Interviewer: The site on this target has a phenylalanine on a helix, a greasy aromatic ring among charged and polar neighbors. The target is the Orphan protein from Pseudoalteromonas tunicata, and the binder is a nanobody. Here are the two starting sequences, each numbered sequentially along its chain.
Target: MSIAMASVMFCFNNLNKLQALTLQREVQSARYLQQNSTTQSPALFSGQIPLYEGQIDDIISFFIKQQLSVEQCQIVISGQKLQSSDGSTEPTVLPVPNIVNHMLKHIDCTLIIER
Starting binder: QVQLQESGGGTVQPGGSLKLSCSAAPEFTLSLHPVGWFRQAPGQEREFVAGINPSSDKTYYADSVKGRFTISRDNAMNAVYLQMNSVKAEDTAVYYCAAPVSRRERSGSSPSWYWGQGTQVTVSS

The predicted pose of the binder on its target:
Amino acid sequence: MSIAMASVMFCFNNLNKLQALTLQREVQSARYLQQNSTTQSPALFSGQIPLYEGQIDDIISFFIKQQLSVEQCQIVISGQKLQSSDGSTEPTVLPVPNIVNHMLKHIDCTLIIER
Amino acid sequence: QVQLQESGGGTVQPGGSLKLSCSAAPEFTLSLHPVGWFRQAPGQEREFVAGINPSSDKTYYADSVKGRFTISRDNAMNAVYLQMNSVKAEDTAVYYCAAPVSRRERSGSSPSWYWGQGTQVTVSS
């Protein structure tokens, strides 16, 4: 039996372009993608960061420097097992990664589980 | 609603030193939150100066103050400090401390950041 393999991302939503570029420069492994339709003004970006212990301080530093709100932040857990429920009513067990608990102590944001 | 209180501002000569303090009422534990110092000179936007993270106590500085300013925390006093050394004329500003509000601490119309009232620092000969 294999336990679900989950990836954990920290995301900053609703960034302007300058913030997205700054995030990519200041936080290791950070990437960004456009969040809204290209016809909407202003363009908004989602900053996406693979979450591990060594990045927590840089995430917090970016959050403070840019004066972001907690509502712009989320932790996203996703994985193959999470998407492929076997169609039964049995619950899916996902052990919460310790990194999620550590990040939430600093930025108490929304936790999203992608299926 | 919780307010942060800055103190320690005043007039200082170029090259001098000044220590700013940021405190909060006991119900708001500063050591559990990231805390930043910001400043605003007349006609300019507010800019980041220094920050300190909870738990790790890692500190961060704007390039303009690195090596001259030191941020620190005293958990027993529920306070955060900004030691300003080798001050320059361009350091003249109102200084604010601020901390972000978590979801757990928000209610109704609560702001997304708690700010202090500001303390004036003036560098003049």
């Amino acid at each position: 039996m294999s336990i679900a393999m989950a990836s954990v991302m920290f995301c900053f939503n609703n960034l302007n372009k300058l913030q997205a570029l700054t995030l990519q420069r200041e936080v290791q492994s950070a990437r960004y993608l456009q969040q809204n339709s290209t016809t909407q003004s202003p363009a908004l970006f989602s900053g996406q960061i693979p979450l591990y212990e060594g990045q927590i301080d840089d995430i917090i530093s970016f959050f403070i420097k840019q004066q972001l709100s907690v509502e712009q932040c989320q932790i996203v857990i996703s994985g193959q097992k999470l998407q492929s429920s076997d169609g039964s009513t049995e619950p899916t067990v996902l052990p919460v990664p310790n990194i999620v608990n550590h990040m939430l102590k600093h930025i108490d944001c929304t936790l999203i589980i992608e299926r | 609603q919780v307010q942060l209180q800055e103190s320690g501002g005043g007039t200082v000569q170029p090259g001098g030193s000044l220590k700013l303090s940021c405190s909060a009422a006991p119900e708001f534990t500063l050591s559990l939150h990231p805390v930043g110092w910001f400043r605003q000179a007349p006609g300019q936007e507010r800019e980041f100066v220094a920050g300190i993270n909870p738990s790790s106590d890692k500190t961060y500085y704007a390039d303009s103050v690195k090596g001259r300013f030191t941020i620190s925390r005293d958990n027993a006093m529920n306070a955060v400090y900004l030691q300003m050394n080798s001050v320059k004329a361009e350091d003249t500003a109102v200084y604010y401390c601020a901390a972000p509000v978590s979801r757990r601490e928000r209610s109704g119309s609560s702001p997304s950041w708690y700010w202090g009232q500001g303390t004036q620092v003036t560098v003049s000969s």

Designer: That ring is Phe63. Beside it on the target's helices are Ile60 and Ile64, with acidic Asp57 and Glu71 and the ring of His106 around them. In the starting binder, Pro100 in CDR3 sits against Phe63 and Ile64, Trp113 covers Ile64 and Gln67, and Asn53 and Ser56 in CDR2 hydrogen-bond to Asp57. Everything we say here about structure or binding comes from computation, and none of it has been measured.

Interviewer: The first step is G36R/S56Y, one edit in CDR1 and one in CDR2. Is the variant worse at binding the target than the baseline?

Designer: Yes, it is predicted to be much worse, so the baseline stays as it is. Before the edits, Gly36 only grazes the target's Ile64, while Ser56 hydrogen-bonds to Asp57. Afterwards the model cannot place either new side chain reliably, so there are no new contacts to read. Both edits put a large side chain where a small one was, and crowding is a plausible cause, but the step doesn't show which edit matters more.

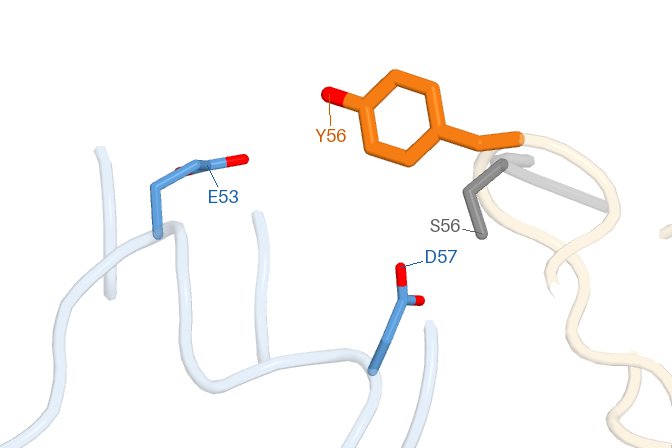
S56Y modelled on the earlier design's pose, with the old side chain in gray, the new one in orange and the target's Glu53 and Asp57 in blue. Dashes in these pictures mark polar contacts in a single prediction; some don't hold up in repeat predictions, and the text doesn't count them.

Interviewer: Next is P34I, in CDR1. Following this edit, how does the binder compare with the baseline?

Designer: It is predicted to bind better, and P34I is carried forward. Pro34 rests on the target's Ile60 and Ile64; Ile34 rests on Phe63 and Ile64. Around it, Asn53 and Ser56 give up their hydrogen bonds to Asp57. Asn53 now lies against His106, while Tyr60 gains a hydrogen bond to Asp57 and contact with Ile60. The likely reason is that isoleucine offers a greasy side chain to a greasy patch, which seems to outweigh the lost hydrogen bonds.

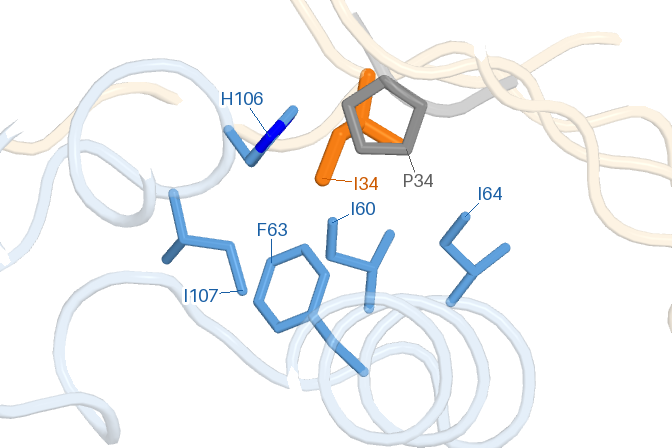
P34I beside the target's Ile60, Phe63, Ile64, His106 and Ile107.

Interviewer: Then comes G51L/P100I, with Gly51 in CDR2 and Pro100 in CDR3. Is that an improvement or a regression over the baseline?

Designer: A regression, and a large one by prediction; neither edit is kept. Gly51 makes only slight contact with the target's Ile64, and Pro100 sits against Phe63. With both replaced, the model finds no dependable position for either residue. Isoleucine is as greasy as proline, so lost greasiness doesn't account for the result. The contacts leave the cause open, and the two edits can't be separated.

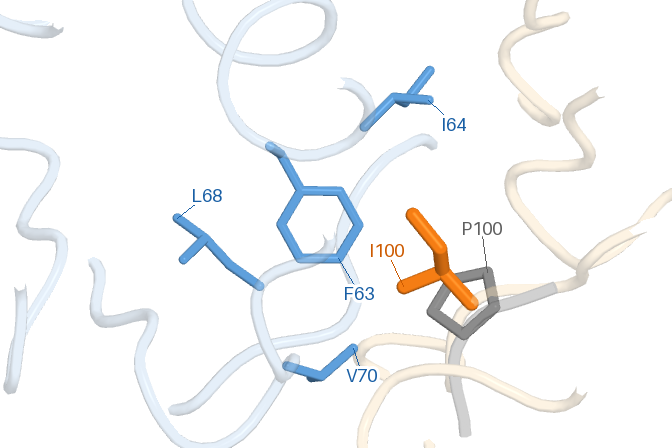
P100I modelled on the earlier design's pose, near the target's Phe63, Ile64, Leu68 and Val70.

Interviewer: The following step is P54L/P100D, in CDR2 and CDR3. Does the variant bind the target less or more avidly than the baseline?

Designer: Less avidly, by a wide predicted margin, so the baseline is unchanged. Pro54 lies against the target's His106, and Leu54 has no lasting contact. Asp100 stays against Phe63, as Pro100 does. Elsewhere, Asn53 loses His106, Tyr60 loses its hydrogen bond to Asp57, and Trp113 loses one to the backbone of Gln67. A charged aspartate is probably a poor partner for a greasy ring, though the loss at position 54 may count just as much.

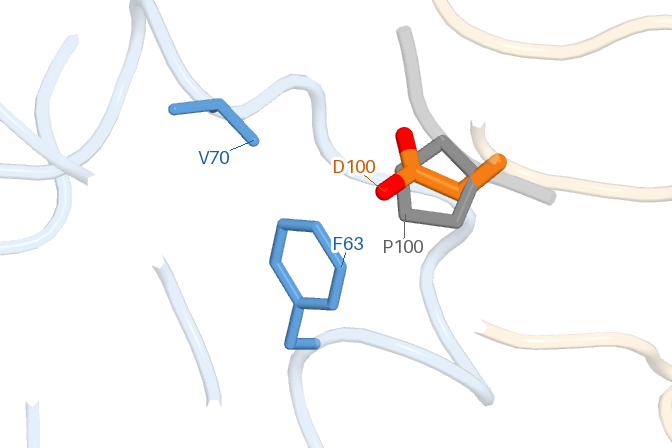
P100D beside the target's Phe63 and Val70.

Interviewer: Now N53R/K58S, both in CDR2. Would this variant outcompete the baseline for the target?

Designer: Plausibly it would: it is predicted to bind better, and both edits are carried forward. In the baseline, Asn53 touches the target's His106, and Lys58 forms a salt bridge with Asp57. In the variant, Arg53 takes over the salt bridge to Asp57 and also lies along Ile60 and His106, while Ser58 hydrogen-bonds to Asp57. Arg103 trades its hydrogen bond and salt bridge to Asp108 for a hydrogen bond to Thr110. Arginine's long, positive side chain can meet the acid and still cover its neighbors, which may explain the gain, but the pair is only tested together.

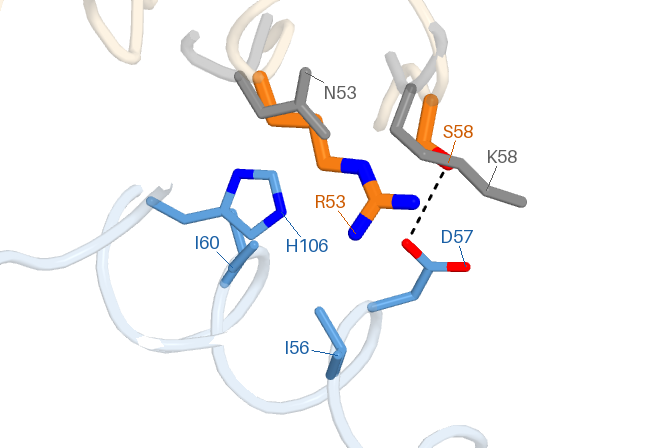
N53R and K58S around the target's Ile56, Asp57, Ile60 and His106.

Interviewer: If Y60W/R106G goes into the binder, one edit in CDR2 and one in CDR3, is the complex more or less stable?

Designer: Much less stable, according to the prediction, and the baseline stands. Trp60 keeps Tyr60's contacts with the target's Asp57, Ile60, Ser61 and Ile64, though its hydrogen bond now goes to the backbone of Asp57 rather than the side chain. The change at 106 is starker: Arg106 lies against Glu71 and forms a salt bridge with it, and Gly106 hardly reaches it. Arg103 also loses Val70 and Thr110. Glycine has no side chain to cover Glu71, which may explain much of the drop, but Y60W can't be cleared.

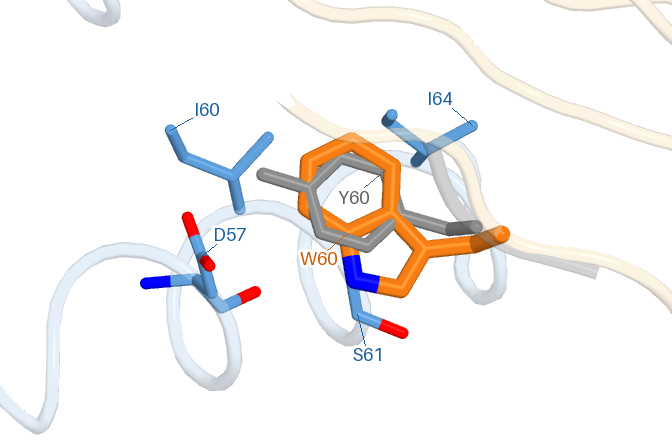
Y60W beside the target's Asp57, Ile60, Ser61 and Ile64.

Interviewer: The next step is R103I/W113Y, both in CDR3. Is this variant worse than the baseline?

Designer: No, it is predicted to be about equivalent, and it is not carried forward. Arg103 touches the target's Val70, Asp108 and Cys109 and hydrogen-bonds to Thr110. Ile103 keeps the first three, adds Glu71, and pairs backbone to backbone with Asp108. Trp113 covers Phe63, Ile64 and Gln67; Tyr113 loses Phe63 but holds Ile64 and Gln67, adds Leu68, and keeps the hydrogen bond to Leu68's backbone. Tyrosine is still aromatic and polar at its tip, which probably helps it stand in for tryptophan.

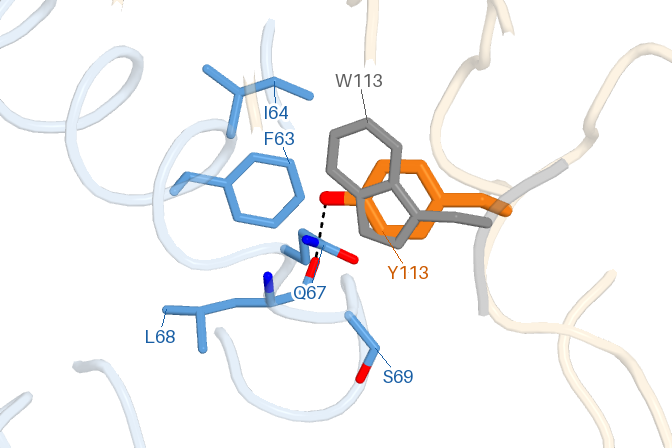
W113Y near the target's Phe63, Ile64, Gln67, Leu68 and Ser69.

Interviewer: Then H33R/V35M, two edits in CDR1 on either side of Ile34. How does the binder compare with the baseline now?

Designer: It is predicted to bind better, and both edits are carried forward. The direct contacts say little about why. Neither His33 nor Arg33 holds on to the target, and Val35, which has no lasting contact, becomes a Met35 that just brushes Ile64. The neighbors shift more: Ile34 gains His106, and Arg103 exchanges Val70 and Thr110 for a salt bridge and a backbone hydrogen bond to Asp108. Whether those shifts cause the gain is unclear, as is each edit's share.

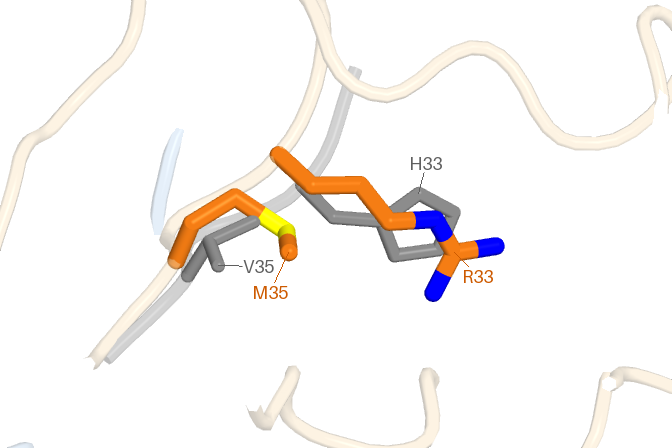
V35M and H33R, with no target residue close enough to be drawn.

Interviewer: Next is Y60R/V101M, in CDR2 and CDR3. An improvement or a regression?

Designer: A regression by prediction, a plain one, so neither edit is kept. Tyr60 hydrogen-bonds to the target's Asp57 and covers Asp57, Ile60, Ser61 and Ile64. Arg60 forms a salt bridge with Asp58 instead and keeps only Ser61 beneath it. At 101, valine and methionine alike make slight contact with Val70. The likeliest reading is that a new charge pair doesn't repay the lost cover over the two isoleucines.

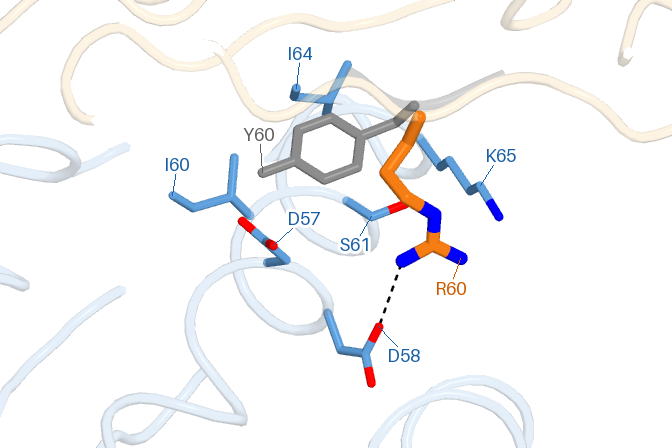
Y60R among the target's Asp57, Asp58, Ile60, Ser61, Ile64 and Lys65.

Interviewer: S55T is a single edit in CDR2. Does the variant bind less or more avidly than the baseline?

Designer: About equally avidly, as predicted, and the baseline remains. Ser55 hydrogen-bonds to the target's His106, and Thr55 does the same. Arg103 gains contact with Val70 and loses its salt bridge to Asp108, with no clear effect on the outcome. Both residues carry a hydroxyl group, which probably explains why the swap is so quiet.

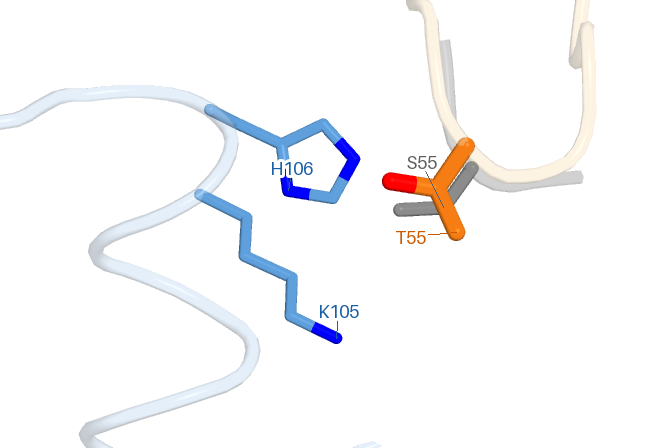
S55T beside the target's Lys105 and His106.

Interviewer: Now P100A/R106N, both in CDR3. Would this variant outcompete the baseline?

Designer: Plausibly not; it is predicted to lose heavily, and the baseline holds. Ala100 still sits against the target's Phe63, as Pro100 does. Asn106 keeps a hydrogen bond to Glu71 but gives up Arg106's salt bridge and its cover of that residue. Further off, Ile34 loses Ile60 and His106, and Arg103 loses its hydrogen bond to the backbone of Asp108. Asparagine is shorter than arginine, so weaker cover over Glu71 may contribute, but P100A may matter as much.

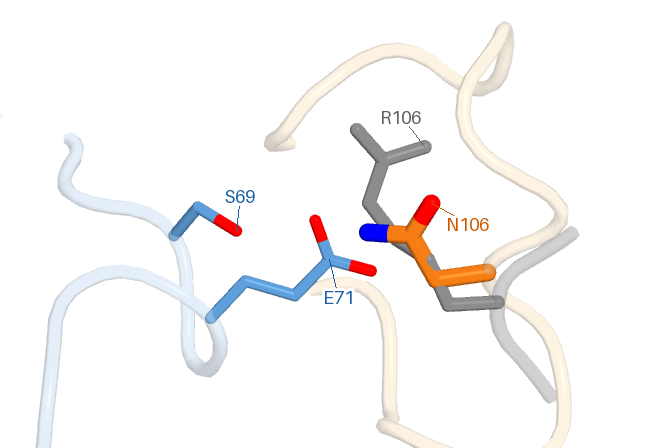
R106N near the target's Ser69 and Glu71.

Interviewer: R106L takes that CDR3 position alone. Is the complex more or less stable with it?

Designer: About equally stable, by prediction, so the baseline is unchanged. Arg106 both covers the target's Glu71 and forms a salt bridge with it. Leu106 loses the salt bridge and keeps the cover. That suggests the charge pair adds little here, and that a side chain long enough to lie over Glu71 matters more.

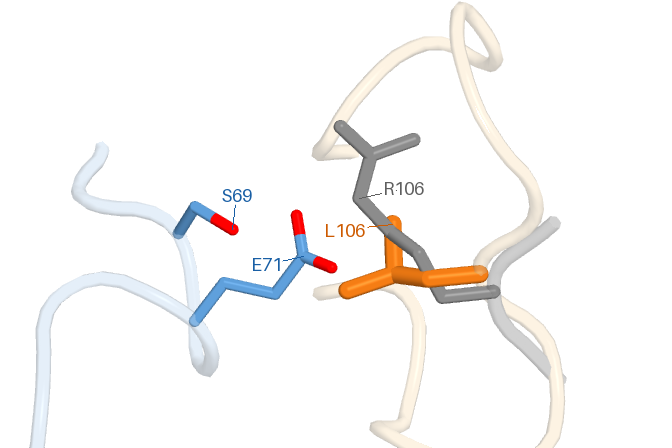
R106L beside the target's Ser69 and Glu71.

Interviewer: And R103S, another single edit in CDR3. Is it worse than the baseline?

Designer: No, it is predicted to be equivalent, and the baseline stays. Arg103 has a salt bridge to the target's Asp108 and a hydrogen bond to that residue's backbone. Ser103 has no charge, yet it still hydrogen-bonds to Asp108's side chain and backbone, and its own backbone adds another hydrogen bond to Asp108. Those polar contacts probably make up for the lost salt bridge.

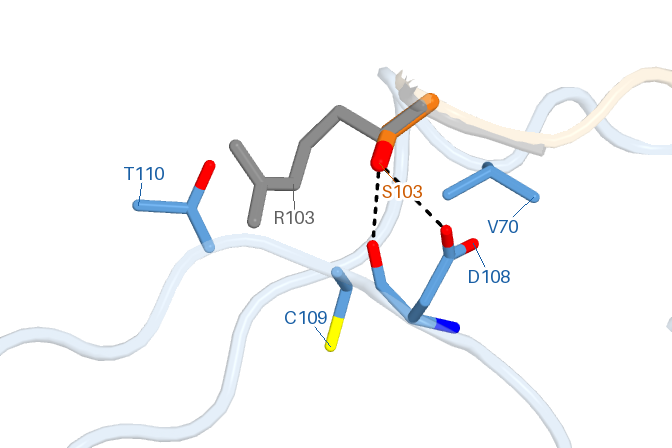
R103S near the target's Val70, Asp108, Cys109 and Thr110.

Interviewer: The next step is L32Y/P54T, in CDR1 and CDR2. How does the binder compare with the baseline?

Designer: It is predicted to bind worse, and neither edit is kept. Leu32 has only a slight contact with the target's Lys105, and Tyr32 has none that lasts. Pro54 lies against His106, and Thr54 loses that contact. The loss at His106 is the larger of the two and may be the main cause, though the pairing leaves this unproven.

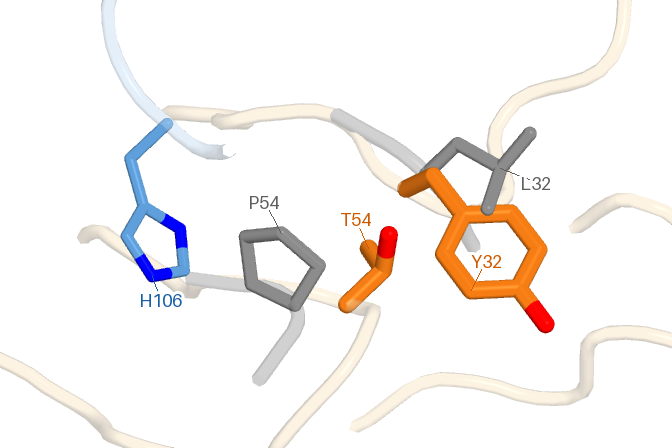
P54T and L32Y, with the target's His106.

Interviewer: W113I is a single edit in CDR3. Improvement or regression?

Designer: A large regression, as predicted, and the baseline stands. Trp113 covers the target's Phe63, Ile64 and Gln67 and hydrogen-bonds to the backbone of Gln67 and Leu68. With Ile113, the model no longer gives the residue a trustworthy position. Isoleucine is greasy but has no aromatic ring and no side-chain group for those hydrogen bonds, which probably explains why it fails to replace tryptophan when tyrosine, paired with R103I, roughly holds level.

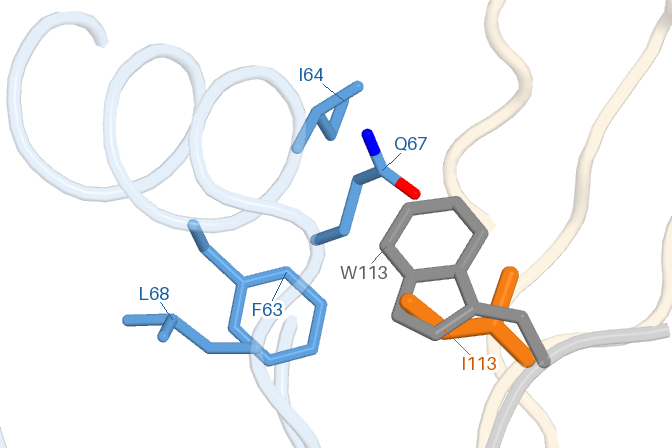
W113I near the target's Phe63, Ile64, Gln67 and Leu68.

Interviewer: Then P100R/R103E, again in CDR3. Less or more avid than the baseline?

Designer: Far less avid, by prediction, so nothing is carried forward. Pro100 rests on the target's Phe63, and Arg103 is bound to Asp108 by a salt bridge and a backbone hydrogen bond. Neither replacement gets a position the model can stand behind. Glu103 brings a negative charge toward the negative Asp108, and that repulsion is a likely contributor, but P100R could be equally to blame.

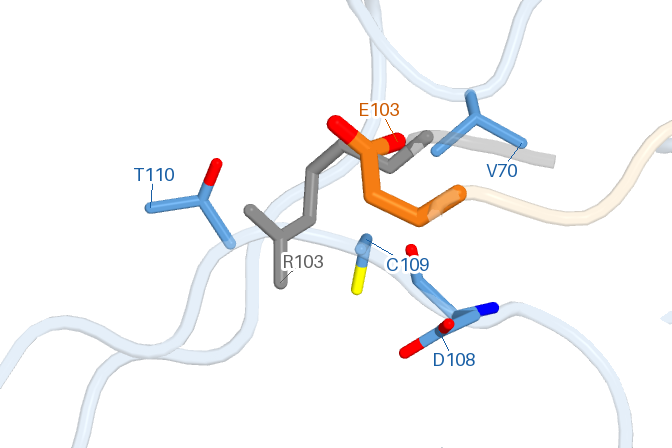
R103E near the target's Val70, Asp108, Cys109 and Thr110.

Interviewer: S112N sits at the end of CDR3. Would it outcompete the baseline?

Designer: Plausibly not; the two are predicted to be evenly matched, and the baseline remains. Ser112 rests against the target's Ser69, and so does Asn112. Both are small to medium polar residues, so an unchanged contact and an unchanged outcome fit together.

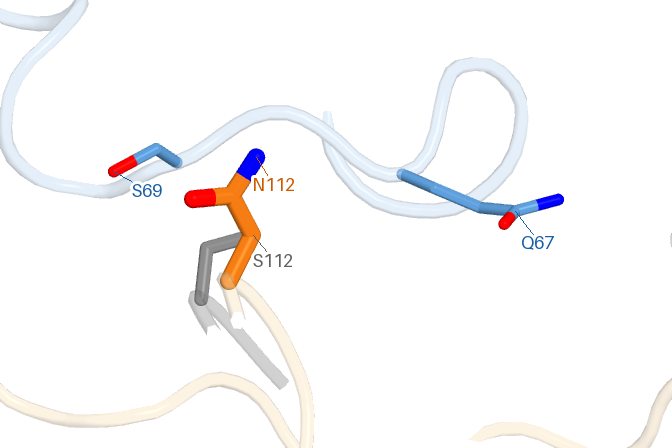
S112N beside the target's Gln67 and Ser69.

Interviewer: Next, I52F/Y60R, both in CDR2. Is the complex more or less stable?

Designer: Less stable, plainly so in the prediction, and the baseline is kept. Ile52 and Phe52 each make only slight contact with the target's Ile64. Arg60 again swaps Tyr60's hydrogen bond to Asp57, and its cover of Ile60 and Ile64, for a salt bridge to Asp58 and contact with Ser61. Y60R now appears in two different pairs with the same contact losses and a worse outcome each time, so it is the likelier cause.

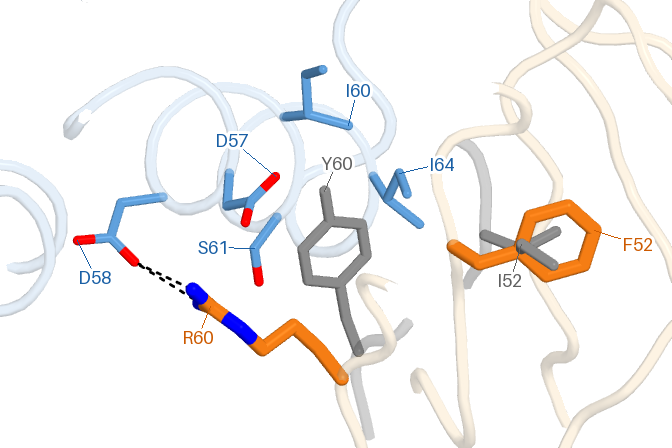
Y60R and I52F around the target's Asp57, Asp58, Ile60, Ser61 and Ile64.

Interviewer: And R106K/S112H, in CDR3. Is this variant worse than the baseline?

Designer: No, it is predicted to be equivalent, and the baseline is unchanged. Lys106 still covers the target's Glu71 but without Arg106's salt bridge, and His112 touches Ser69 as Ser112 does. As with leucine at 106, cover over Glu71 seems to be enough.

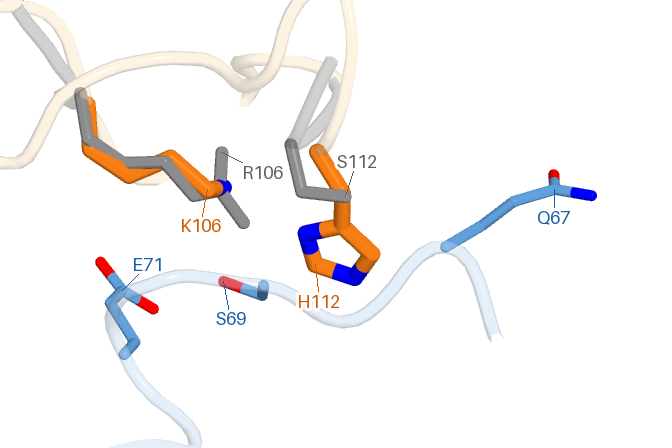
R106K and S112H near the target's Gln67, Ser69 and Glu71.

Interviewer: Which design stands as the best overall?

Designer: The one carrying H33R/P34I/V35M/N53R/K58S, which is predicted to bind far better than the starting binder.
Final binder: QVQLQESGGGTVQPGGSLKLSCSAAPEFTLSLRIMGWFRQAPGQEREFVAGIRPSSDSTYYADSVKGRFTISRDNAMNAVYLQMNSVKAEDTAVYYCAAPVSRRERSGSSPSWYWGQGTQVTVSS

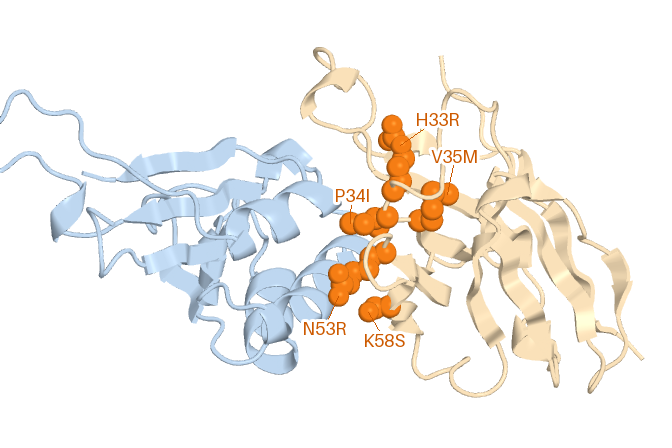
The whole final complex, with the target in pale blue, the binder in pale orange and the side chains that differ from the start as orange spheres.

Interviewer: So what does this target want from a binder?

Designer: The predictions favor greasy and aromatic cover over Ile60, Phe63 and Ile64. Isoleucine at binder position 34 suits that patch, and position 113 needs an aromatic residue: tryptophan serves, tyrosine holds level alongside R103I, and isoleucine fails alone. Tyrosine at 60 joins greasy cover to a hydrogen bond with Asp57; arginine there does worse in both pairs, and tryptophan remains unresolved.

Asp57 favors a long positive side chain at 53 with a small polar one at 58, though that pair is never split. Proline at 54 is best kept against His106, since leucine and threonine both lose the contact in weaker variants. Proline at 100 also looks worth keeping: isoleucine, aspartate, alanine and arginine all accompany large losses, but always with a second edit.

Over Glu71, position 106 wants reach more than charge. Arginine, lysine and leucine perform alike, while glycine and asparagine appear in much weaker pairs. Position 103 accepts arginine or serine, and isoleucine alongside W113Y, but glutamate facing Asp108 is a poor bet. Positions 55 and 112 tolerate the polar swaps tried.

What to avoid is bulk at Gly36 and Gly51, though each is tested only in a pair. The gain from H33R/V35M is best treated as useful but unexplained.